Mutating a minibinder against a Thermotogae NADH dehydrogenase

The target is an NADH dehydrogenase from Thermotogae, or possibly one domain of it. Its binding site combines a helical surface with a neighbouring strand and several loops, and the binder is a helical protein of 85 residues. Every structure and outcome here is a prediction, with no measured affinity behind it.

Target sequence: MSKVKVEICVGTTCHIMGSYALVDTLESLPSWIKEKIDYKLSPCFDVCHGHMKPPIVKVEGQYYENMTPDDLKRVIMEILERGDKI

Starting binder: SRHYRLPAVEVEDIIRRSGGDPKKFAKIFEKKAEKEAKTEIKKFGVDKKAAKDYYEEFAEVVRDIVGEEAYERVKRYLKVLEKIL

Predicted structure:
């Protein structure tokens, strides 16, 4: 079973603008959801360049800008449901 | 553990790019920080105090992970960076 791959940017601007709340969000998910996620912390992505508003998260190869905890949960759950992983 | 210092991710990245050399570490940091200050921090209206606090924390992580020489070089550059912010 392949896991949903999540990369959270913890580079300078993302950190200042709240990426740590996203990390906390992932860590607070129920165990049965967390086991379906493979996440890591990433230094600054090159795609920012001032074009995307921090914080940035990459989920299954797709970049998401201006992420909040609720946004992150919504994106992950939608992918899991679409893939019948829940 | 969940109790990690987030600047460490950036510090580890620069360690890898510098081959562990304190002088190369500092040069890579200076270029990165100058770019951030002139572009992203300005564009997104990042609070200058928050940015300064981040870079001070970054320097402390450098001291802990890389060592005193890298720390001193980073701290010296922060004076330059403050004028850019």

At the start, L6, V9, E10 and D13 on the binder's first helix lie over the region around target V10 and P43. On the second helix, binder E36 and E40 hydrogen-bond to target T12 and T13 respectively, and binder F44 reaches target M17 and the loop from G50 to P54. On the third, binder Y54 rests against target T12, H15 and I16. Each candidate is made from, and compared with, the best design so far, which I call the parent.

The first candidate combines D13E in the first helix with Y54F in the third, and it performs about like the parent in silico. The longer acid still touches target P43, and phenylalanine covers target T12, H15 and I16 as tyrosine does. This suggests that the ring can do the job without its hydroxyl here, although the paired mutations could mask each other. Neither is kept.

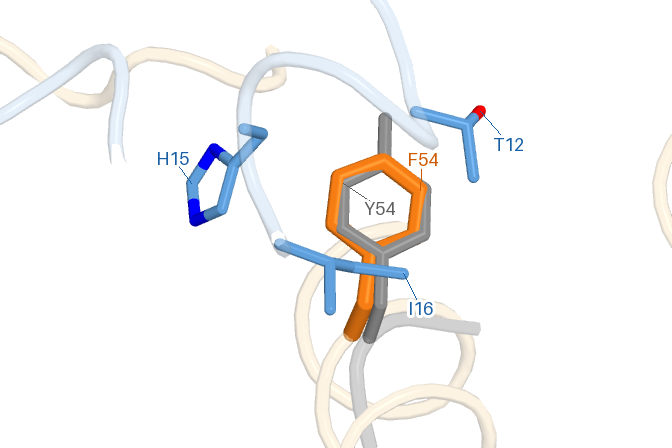
Y54F beside target T12, H15 and I16, with the old side chain gray, the new one orange and target residues blue. Only one of the repeated predictions is pictured each time, with dashes for its possible hydrogen bonds; the text follows the consensus of the predictions, so the two can differ.

K32N, in the second helix, is predicted to diminish binding. The lysine only grazes target T12, and the shorter asparagine has no lasting contact at all. The hydrogen bond from binder E40 to target T13 also disappears, so the lysine may help organize the polar side chains nearby. K32 stays.

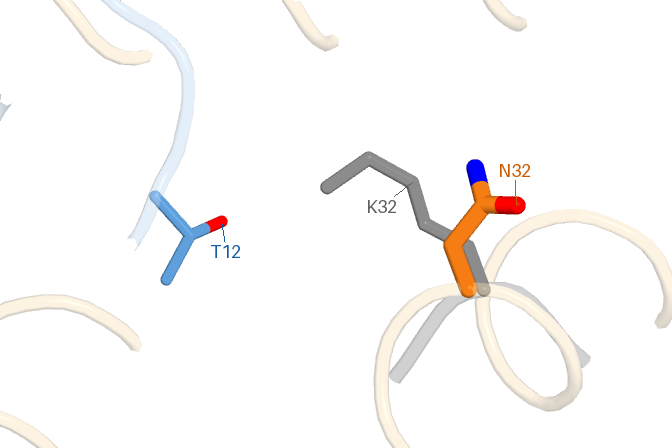
K32N shown with target T12.

With E40Y, further along that helix, predicted binding is essentially unchanged. Tyrosine still lies against target T13 but gives up the glutamate's hydrogen bond, and some packing on target L41 and G50 is lost elsewhere. That bond seems replaceable, so its loss may not be the whole explanation for K32N. The starting design remains the parent.

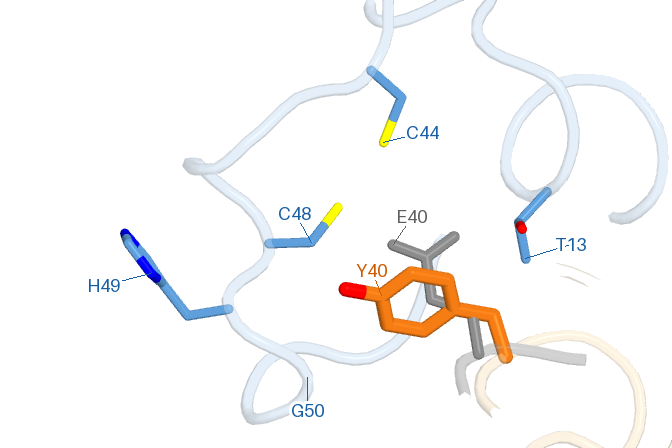
E40Y among target T13, C44, C48, H49 and G50.

H3Y, in the binder's N-terminal loop, outperforms the parent in silico. Neither histidine nor tyrosine holds a steady contact with the target in this comparison, and elsewhere the binder only loses packing, on target L41 and G50. The contacts do not explain the gain. H3Y is carried forward.

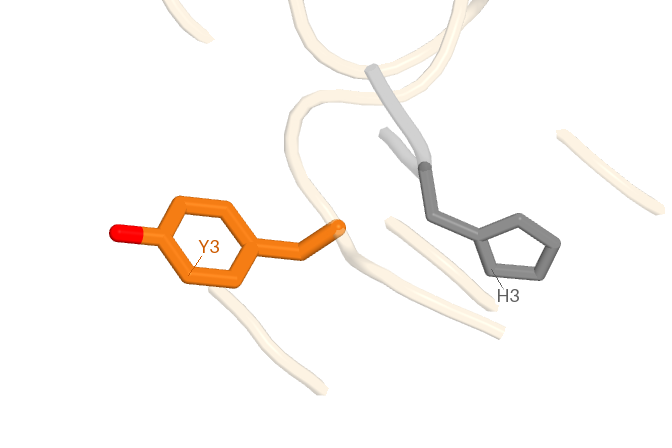
H3Y, with the old binder laid onto the new pose and no target residue close enough to draw.

K43H, late in the second helix, comes out level with the new parent in silico. The lysine's hydrogen bond to the backbone of target G50 gives way to histidine packing against the same residue. Binder Y3 also picks up target Y20 and V23, while binder L6 leaves target V10. These exchanges may simply cancel, and K43 is retained.

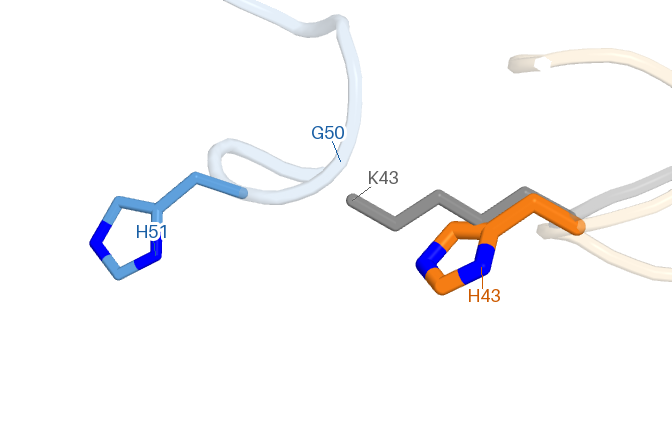
K43H next to target G50 and H51.

In the third helix, A50T underperforms in silico. Alanine and threonine both just brush target I16, although binder L6 again loses target V10. Since that loss also accompanies the neutral K43H, a likelier cause is local: threonine branches at its beta carbon and suits a helix less well than alanine. The mutation is dropped.

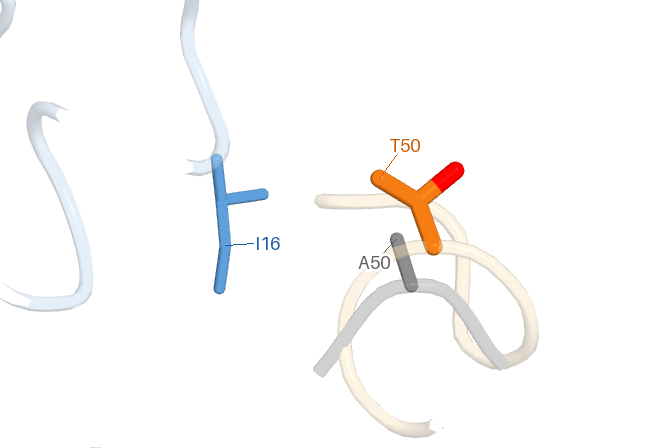
A50T shown with target I16.

The next candidate carries P7Y and I15K, both in the first helix, and is predicted to boost binding. Like the proline, binder Y7 touches target H15, but it offers an aromatic face and restores a backbone NH. Binder position 15 stays clear of the target with either side chain. Nearby, binder R2 gains a salt bridge to target D24, and binder Y3 hydrogen-bonds to that aspartate and settles against target Y20, while binder E10 loses its bond to the backbone of target C44. A better seated N-terminus could explain the result, but neither mutation can be credited alone. Both join the parent.

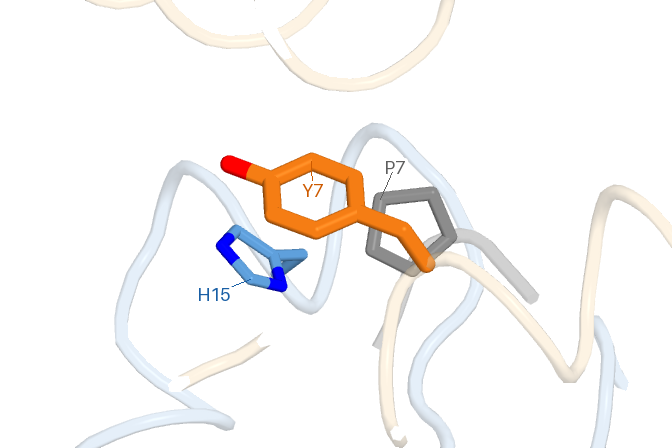
P7Y beside target H15.

F44Y, at the end of the second helix, makes no appreciable difference to predicted binding. The ring keeps its place against target M17, K53 and P54, and the added hydroxyl bonds to the backbone of target M52. A polar group must shed water to form such a bond, which may be why it brings no net benefit. The parent keeps F44.

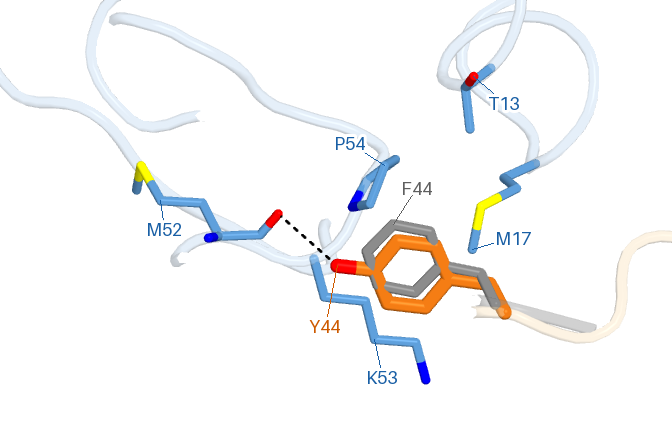
F44Y among target T13, M17, M52, K53 and P54.

The candidate with A51F, in the third helix, outperforms its parent in silico. Alanine hardly reaches target I16, whereas phenylalanine packs against it, and covering this hydrophobic side chain is a plausible source of the gain. The surroundings adjust too: binder Y55 gains a hydrogen bond to target T12 as binder E36 loses its own, and binder Y3 meets target H15. A51F is carried forward.

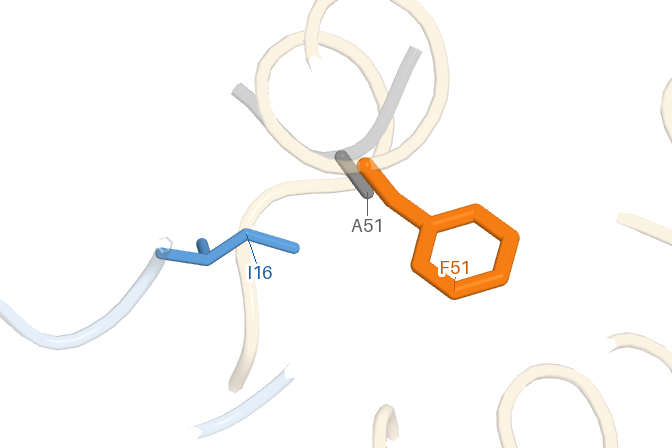
A51F beside target I16.

Together, V46I in the loop after the second helix and Y54S in the third helix are predicted to diminish binding sharply. Isoleucine preserves the valine's contacts with target I16 and M17. Serine keeps only target I16, giving up the tyrosine's packing on target T12 and H15 and the hydrogen bond it makes to T12 in this parent. Binder Y3 also lets go of target D24. The missing ring is the likelier culprit, though V46I is not tested separately. Both are discarded.

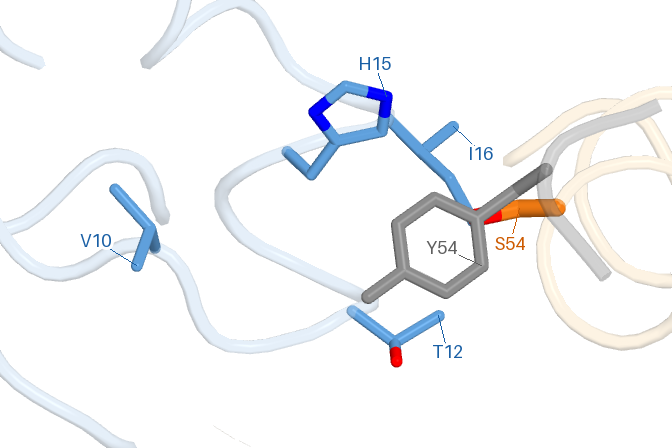
Y54S with target V10, T12, H15 and I16.

Back on the second helix, E36Y underperforms the parent in silico. Tyrosine touches target T12 just as glutamate does, but the parent's hydrogen bonds from binder K32 to target T12 and from binder E10 to that residue's backbone are gone. The glutamate may support this polar network, perhaps by pairing with K32 one turn away. E36 stays.

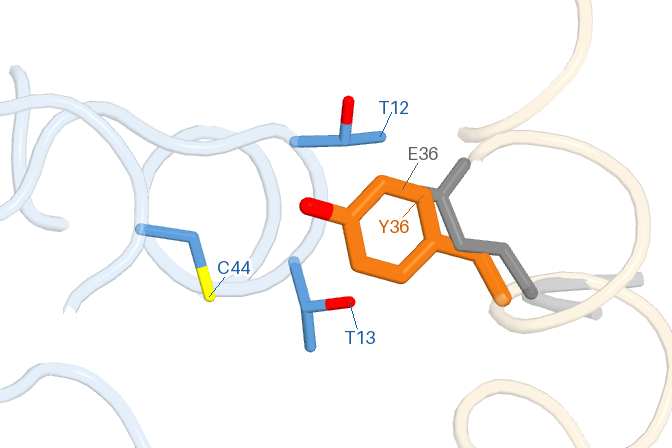
E36Y near target T12, T13 and C44.

E36W, at the same position, underperforms by a wide margin in silico. Where glutamate touches only target T12, tryptophan spreads over target T12, T13 and I16 and hydrogen-bonds to T13. Yet the same bonds from binder E10 and K32 are lost. The bulky ring appears to win its contacts at its neighbours' expense, and it is not kept.

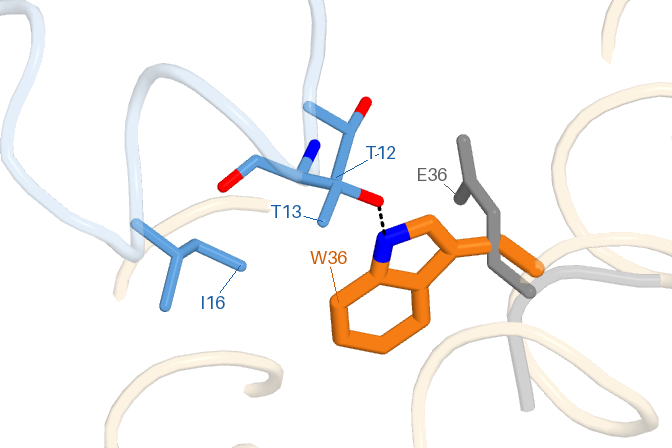
E36W near target T12, T13 and I16.

Y54H, in the third helix, is predicted to diminish binding. Histidine still reaches target T12, H15 and I16 but lacks the hydrogen bond to T12, and binder Y3 comes away from target H15 and D24. Since phenylalanine is tolerated in the first candidate, albeit in a different background, the smaller and more polar ring may matter more than the missing hydroxyl. That reading also fits serine. Y54 remains.

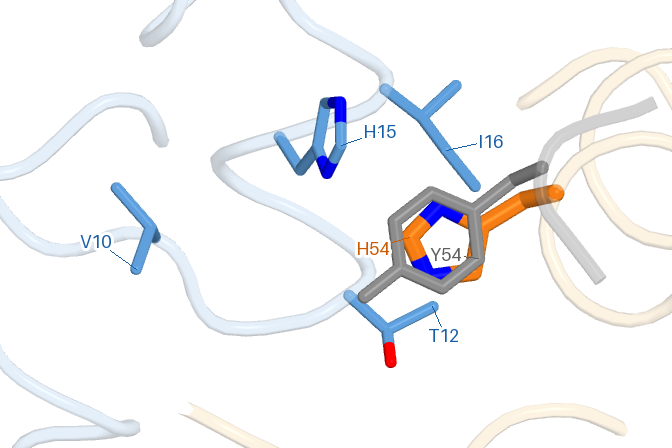
Y54H with target V10, T12, H15 and I16.

A50R, one turn earlier, roughly matches the parent in silico. Arginine, like alanine, only skims target I16, while binder Y3 and Y7 lose packing on target D24 and H15 respectively. Arginine is large but comfortable in a helix, which supports the idea that threonine's problem here is branching rather than size. The parent is unchanged.

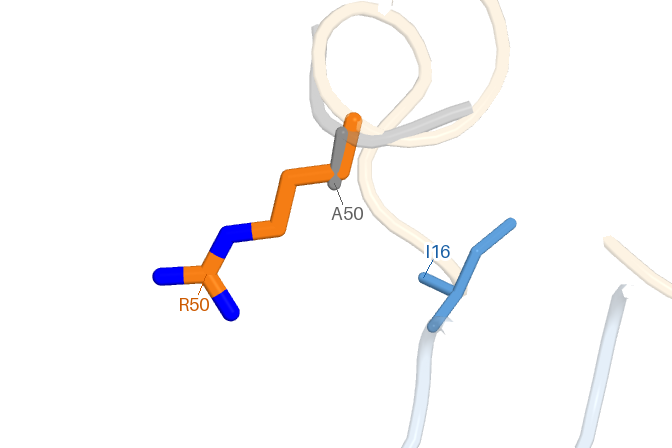
A50R shown with target I16.

Predicted binding diminishes with E36S in the second helix. Serine trades the glutamate's packing on target T12 for a hydrogen bond to target T13, and binder E10 loses both its contact with target G11 and its bond to the backbone of target T12. That backbone bond disappears with every replacement tried at binder position 36, large or small, so a disturbed network fits better than bulk alone. The glutamate is retained.

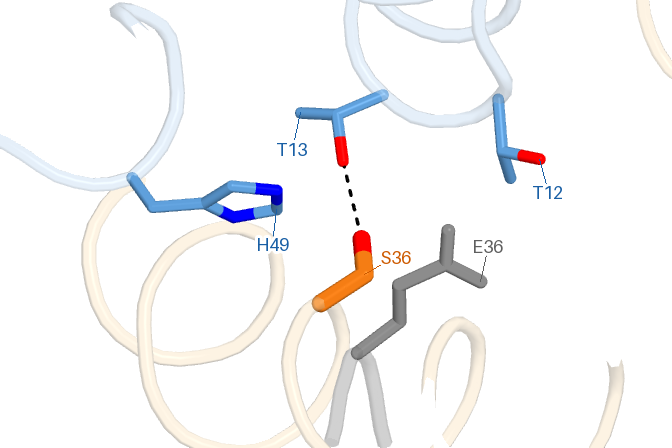
E36S near target T12, T13 and H49.

D13N, in the first helix, leaves predicted binding about where it is. Asparagine leans on target P43 as aspartate does, and binder Y3 slips off target H15 at no evident cost. A proline neighbour has no need of a negative charge, which may explain why aspartate, glutamate and asparagine all serve. D13 stays.

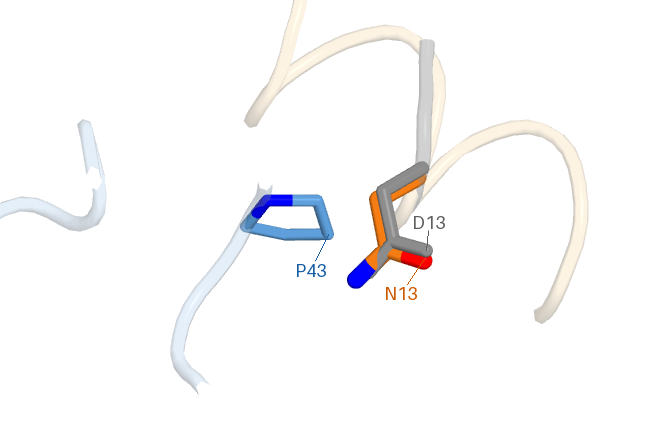
D13N beside target P43.

Pairing E40D in the second helix with Y77F in the fourth gives a candidate on par with the parent in silico. The shorter acid keeps the hydrogen bond to target T13 and adds packing against it, while binder Y7 loses target H15. Binder position 77 has no stable target contact with either ring. Side-chain length seems to matter little at binder position 40, and neither mutation is adopted.

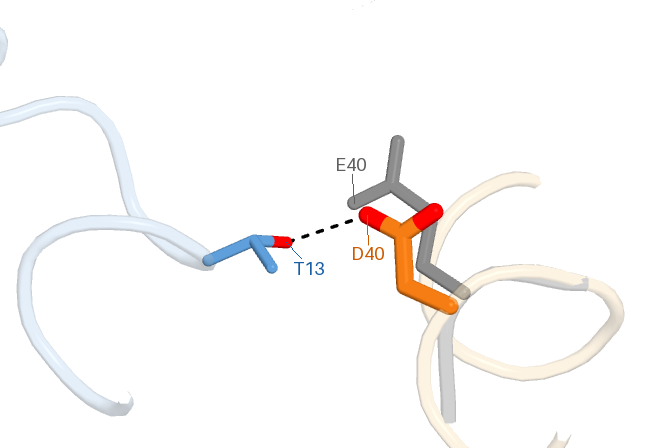
E40D beside target T13.

The best design overall is the candidate that introduces A51F. It carries H3Y, P7Y, I15K and A51F, far outperforms the starting binder in silico, and has a confidently predicted interface.

Final binder: SRYYRLYAVEVEDIKRRSGGDPKKFAKIFEKKAEKEAKTEIKKFGVDKKAFKDYYEEFAEVVRDIVGEEAYERVKRYLKVLEKIL

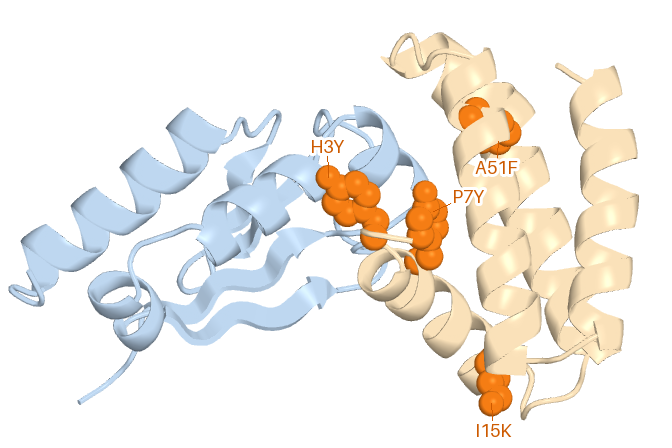
The whole final complex, with the target pale blue, the binder pale orange and side chains that differ from the start as orange spheres.

For this target, the predictions favor large aromatic side chains around target T12, H15 and I16, supplied by binder F51, Y54 and Y55. They also favor tyrosine at binder position 3, which ends up against target H15, Y20 and D24, and tyrosine at position 7, at least together with binder K15. The modelled interface is flanked by binder L6 and V9 on target V10 and L41, binder F44 and V46 on target M17, and salt bridges from binder R2 and R5 to target D24 and E27, though most of those binder positions go untested.

Around target T12, the predictions favor keeping binder K32 and E36, along with the hydrogen bond from binder E10 to the target backbone. Binder positions 13, 40 and 43 accept the alternatives tried, and position 44 takes either phenylalanine or tyrosine. The changes to avoid in the binder, on this computed evidence, are a smaller polar residue at 54, an aromatic or serine at 36, asparagine at 32 and threonine at 50, even when the new side chain keeps or adds contacts of its own.